The starting design was a 63-residue minibinder set against a HAD domain-containing protein from Burkholderiaceae, which it met mainly with its third strand, the following loop and its first helix.

Target sequence: MSRIESLAGEVSGQYAALEPAGRRVSALAHPVAPTKRVTRPGGAPDGPEGRLPVLFLDYDNVLHPCDAFRTRYGIRPTDPRAGLFQFARVLEELLSPYPQLRIVLSTSWVEILGFTRARDRLPLPSLRDRVIGATYHSKHPAAHLWMQLSRGAQVRRCVARHGLQNWVAIDDRDDGFDGVEKHLVKCQPGIGLGDGAVQCRMTDRLADLCPACR

Starting binder sequence: MKYSFEYEVKKPNRLKLKINPDGSKTPEEFDVVLLKSLKDLTKEEIRKKAKKIAESILEELKK

All structures and outcomes here came from computational prediction, and none from laboratory measurement.

The binder's strand ran alongside a target strand, with backbone hydrogen bonds joining binder V33 to target R70 and, just beyond, binder L35 to target A68. Binder residues V32, I53, S56 and I57 gathered around the target's F69, while binder F30 lay against target R72 and Y73. Salt bridges linked binder E28 to target R72, binder E60 to target R76, and binder K36 and K49 to target D67. This design was the first reference, meaning the best design so far, from which each new one was made and against which it was judged.

## Design 1: E60Q

E60Q, in the binder's helix, was predicted to leave binding about the same. The glutamate had rested against target R76 and formed a salt bridge with it. Glutamine stayed against that arginine, replaced the bridge with a hydrogen bond and also reached target Y73, which may have offset the lost charge. E60 was retained.

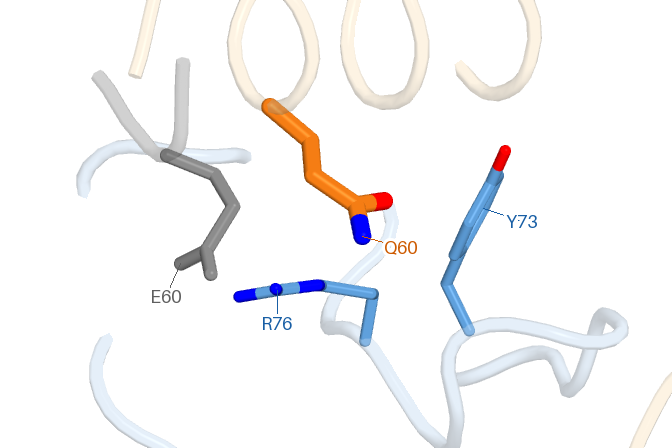
E60Q beside target Y73 and R76, with the old side chain in gray, the new one in orange and target residues in blue. Here and below, any dashes link polar atoms that lie close in one sampled model; the text goes by what most predictions agree on, which may be fewer bonds.

## Design 2: F30V

The strand substitution F30V was predicted to diminish binding. The phenylalanine ring had covered target R72 and Y73, whereas valine, in a shifted pose, lay against target T71 instead. A small branched side chain probably could not replace the broad face that a ring offers to arginine and tyrosine, and the reference kept F30.

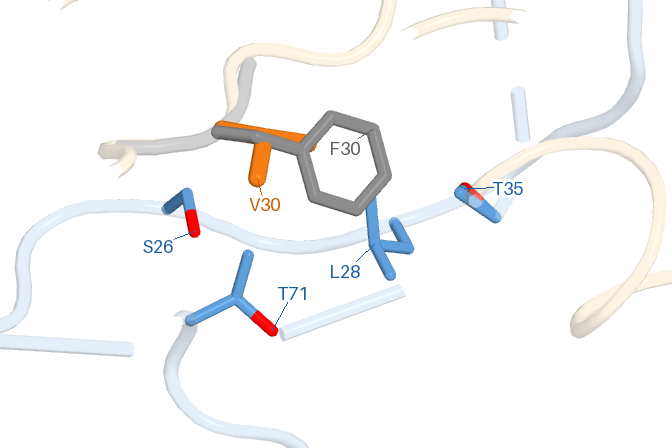
F30V with the old binder overlaid on the new pose, showing target S26, L28, T35 and T71.

## Design 3: E29Q

Predicted binding hardly changed with E29Q, one position earlier in the strand. Both glutamate and glutamine hydrogen-bonded to target R72 through their backbone, so the side chain's charge appeared to matter little. The substitution was not carried forward.

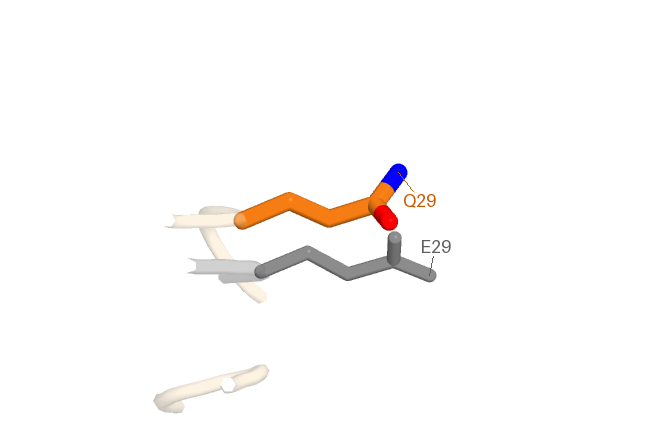
E29Q, with no target residue near enough to be drawn.

## Design 4: V32N

V32N, also in the strand, was predicted to diminish binding sharply. Valine had been part of the cluster around target F69, but asparagine left that ring and only grazed target R70 and T71. The pose moved, and binder K49 no longer lay against target D67. A polar amide was probably a poor partner for the nonpolar ring. V32 stayed.

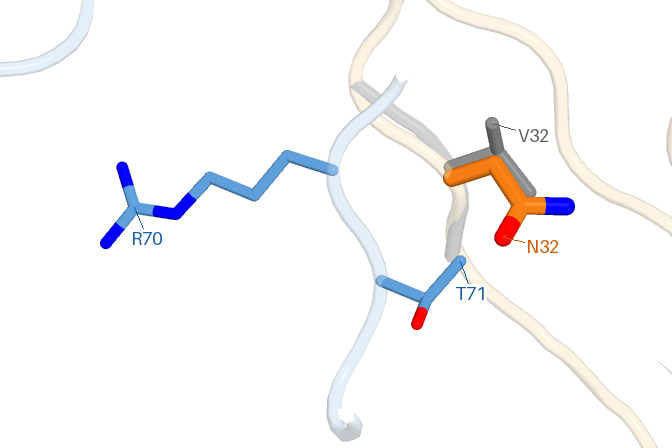
V32N near target R70 and T71, with the old binder superimposed on the new pose.

## Design 5: K52Q

In the helix, K52Q made no appreciable difference to predicted binding and was set aside. Lysine and glutamine each only brushed target T78, so there was little to lose. Binder K49 again lost its packing against target D67, suggesting that this loss alone did not explain the large drop with V32N.

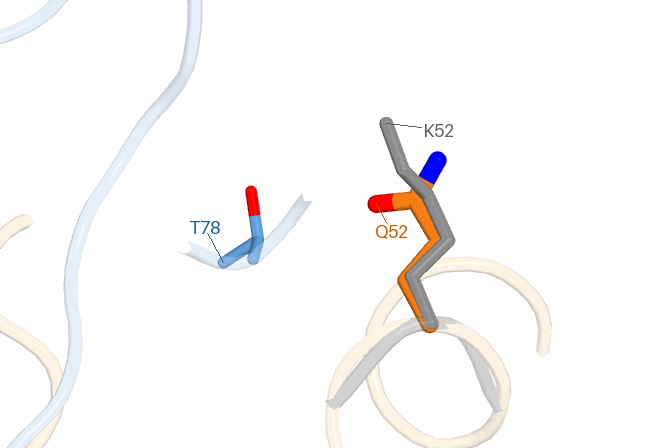
K52Q near target T78, with the old binder aligned to the new pose.

## Design 6: E29P

With E29P, binding was predicted to remain level with the reference. Proline restricts the backbone and lacks an amide hydrogen, which often makes it awkward in a strand. Here the backbone hydrogen bond to target R72 survived, as would be expected if it used the carbonyl oxygen that proline still offers. The reference was unchanged.

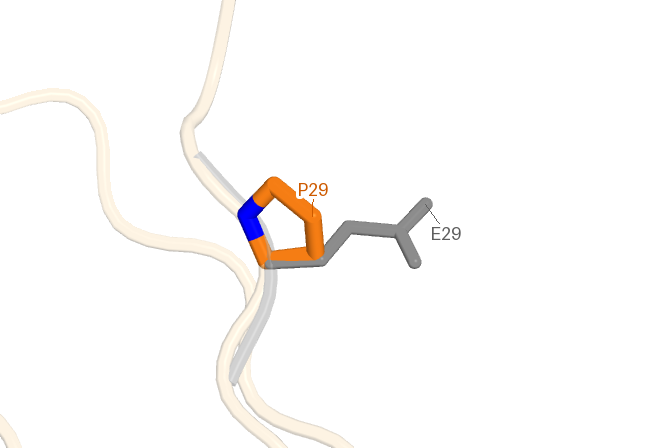
E29P in close-up, without any target residue in drawing range.

## Design 7: I57M

The helix substitution I57M was predicted neither to boost nor to diminish binding. Methionine preserved isoleucine's contact with target F69 and extended to target Y73. As the pose adjusted, binder S56 gained hydrogen bonds to target R76, while binder K49 stopped packing against target D67. These changes may have balanced out, and I57 was kept.

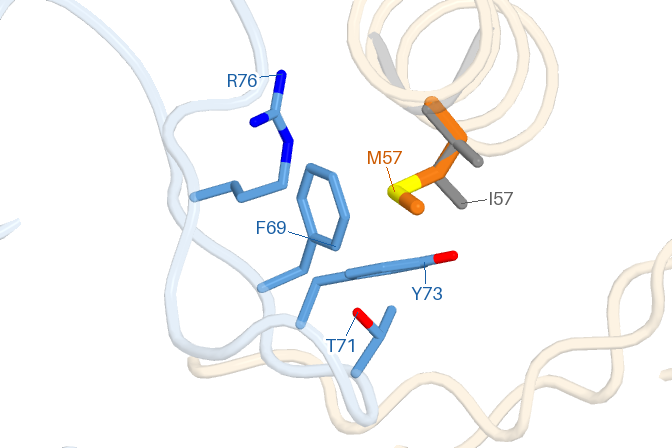
I57M among target F69, T71, Y73 and R76, with the old binder overlaid on the new pose.

## Design 8: F30E

Back in the strand, F30E was predicted to diminish binding greatly and was discarded. Glutamate formed a salt bridge with target R72 but gave up the ring's packing against R72 and Y73, and binder K49 lost its packing on target D67. Together with F30V, this suggested that position 30 needed a broad surface, for which a complementary charge was no replacement.

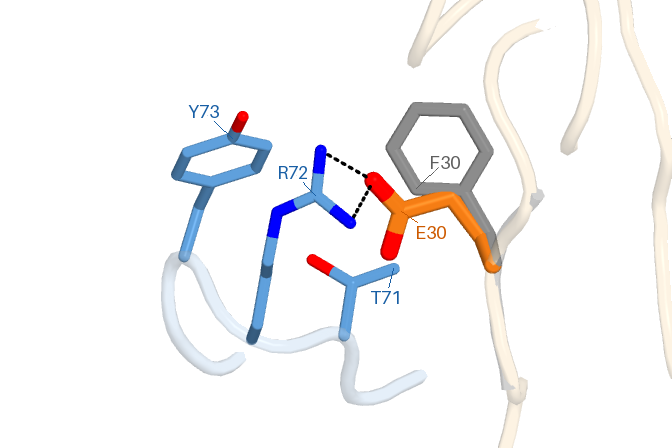
F30E with target T71, R72 and Y73, the old binder superimposed on the new pose.

## Design 9: V33Q

V33Q left predicted binding essentially where it was. The strand's backbone hydrogen bond to target R70 persisted, and glutamine added a side-chain hydrogen bond to R70 and packing against target R70 and I112. The extra contacts brought no evident benefit, perhaps because ordering a flexible polar side chain and stripping its water carries a cost. V33 remained.

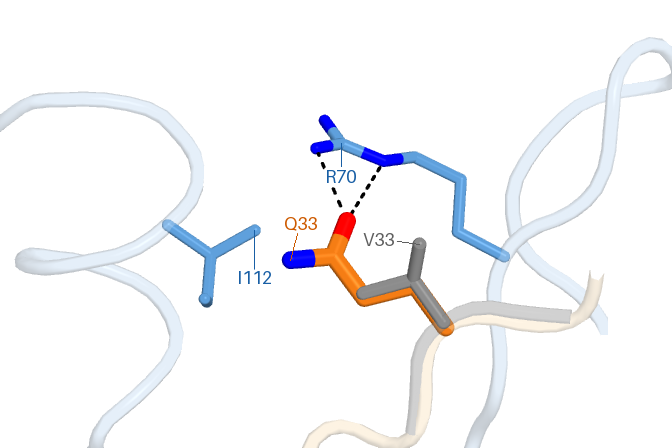
V33Q alongside target R70 and I112.

## Design 10: N13R

N13R, in a binder loop, was predicted to boost binding. Asparagine had only skimmed target I112, whereas the longer arginine formed a salt bridge with target E111 and lay against target M147. Its reach and positive charge likely suited this helical part of the target, outweighing the loss of the backbone hydrogen bond between binder L35 and target A68 as the pose shifted. This design became the reference.

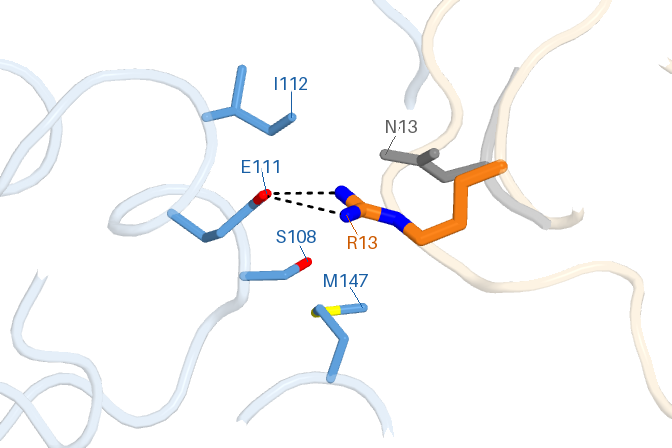
N13R with target S108, E111, I112 and M147.

## Design 11: K39L

Made on the reference carrying R13, the loop substitution K39L was predicted to diminish binding. The lysine had hydrogen-bonded to the backbone of target Q148 in the starting design, but by now scarcely reached that residue. Leucine made no consistent contact with the target. So small a difference did not readily explain the result. K39 was kept.

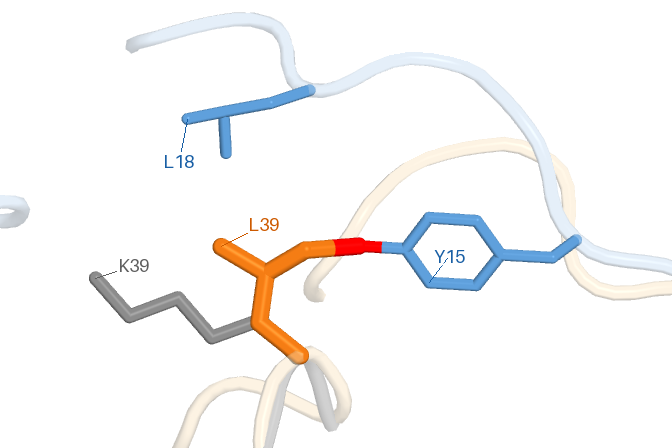
K39L with the old binder aligned to the new pose, showing target Y15 and L18.

## Design 12: V32I

Binding was predicted to hold steady with V32I. Isoleucine sat against target F69, as valine had. Compared with V32N, this suggested that the strand position needed nonpolar character and could accept an extra carbon without profiting from it. The reference retained valine.

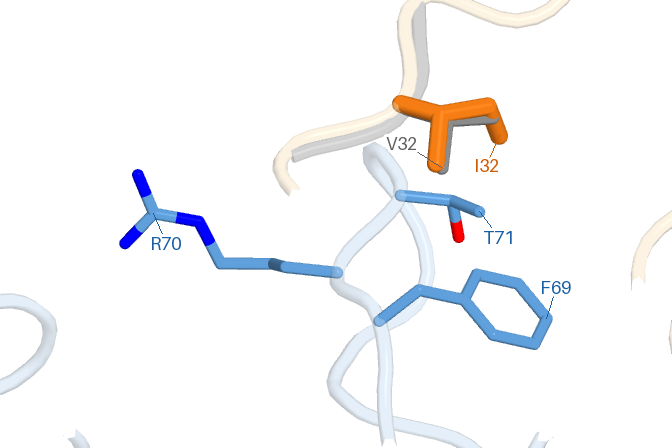
V32I next to target F69, R70 and T71.

## Design 13: E29S

E29S had little effect on predicted binding and was not adopted. Serine maintained the backbone hydrogen bond to target R72, and elsewhere binder S56 gained a hydrogen bond to target R76. Glutamine, proline and serine had now all been tolerated here, consistent with a position that worked through its main chain.

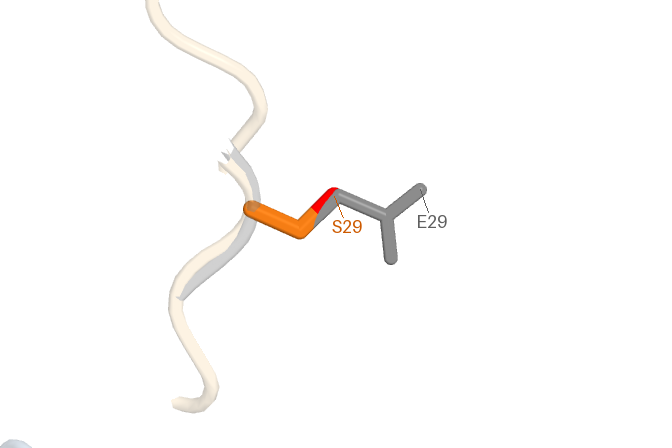
E29S with the old binder overlaid on the new pose and no target residue close enough to show.

## Design 14: D31Y

The strand substitution D31Y was predicted to diminish binding. Aspartate and tyrosine both made only glancing contact with target R70 and T71, so the larger ring found no new packing. The pose shifted, but the contacts offered no clear cause for the decline. D31 stayed in place.

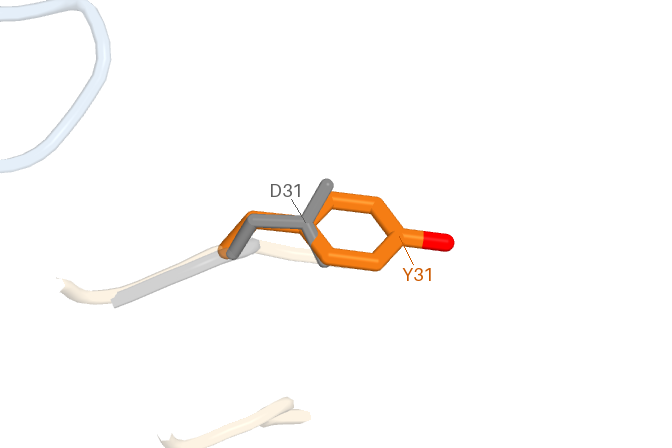
D31Y with the old binder superimposed on the new pose and no target residue within drawing distance.

## Design 15: L35F

L35F, in the loop after the third strand, was predicted to boost binding. Leucine had contacted target A68, W109 and I112, with a backbone hydrogen bond to target S108. Phenylalanine kept all of these, added target F69, R70 and I75, and restored the backbone hydrogen bond with A68. The ring probably filled this largely nonpolar pocket more completely. Elsewhere, binder S56 gained a hydrogen bond to target R76 and contact with target P80, while binder K36 lost its salt bridge to target D67. The substitution was carried forward.

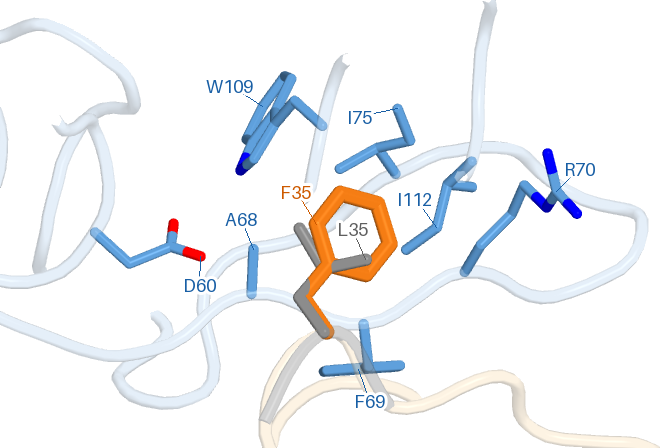
L35F amid target D60, A68, F69, R70, I75, W109 and I112.

## The resulting design and what the target favored

Design 15, carrying N13R and L35F, was the best overall. It was predicted to bind better than the starting design, and its interface was modelled with confidence.

Final binder sequence: MKYSFEYEVKKPRRLKLKINPDGSKTPEEFDVVLFKSLKDLTKEEIRKKAKKIAESILEELKK

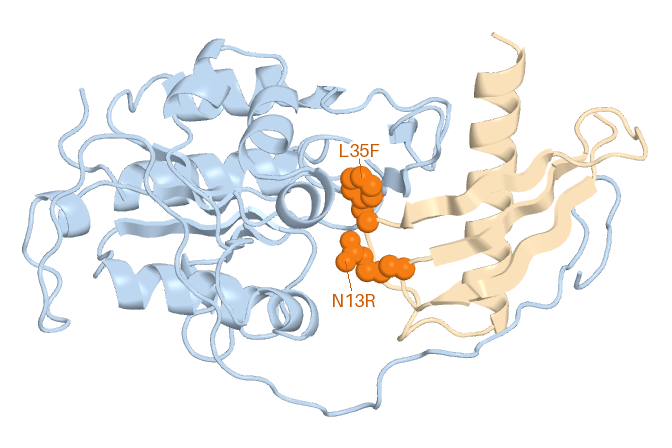
The whole final complex, with the target in pale blue, the binder in pale orange and the substituted side chains R13 and F35 as orange spheres.

The predictions favored a binder that paired its backbone with target A68 and R70 and surrounded that pairing with nonpolar packing. This meant an aromatic ring at binder position 30 against target R72 and Y73, valine or isoleucine at 32 against target F69, and phenylalanine at 35 in the pocket lined by target I75, W109 and I112. At position 13 they favored a long, positive side chain, arginine, reaching target E111 and M147. The binder's helix completed the cover over target F69 and reached target R76.

Binder positions 29, 33, 52, 57 and 60 tolerated the substitutions tried, though added contacts there brought no clear gain. The predictions argued against leucine in place of K39 and tyrosine in place of D31, for unclear reasons, and against shrinking F30 to valine. They weighed most heavily against putting a charged or polar side chain where F30 or V32 packed against the target.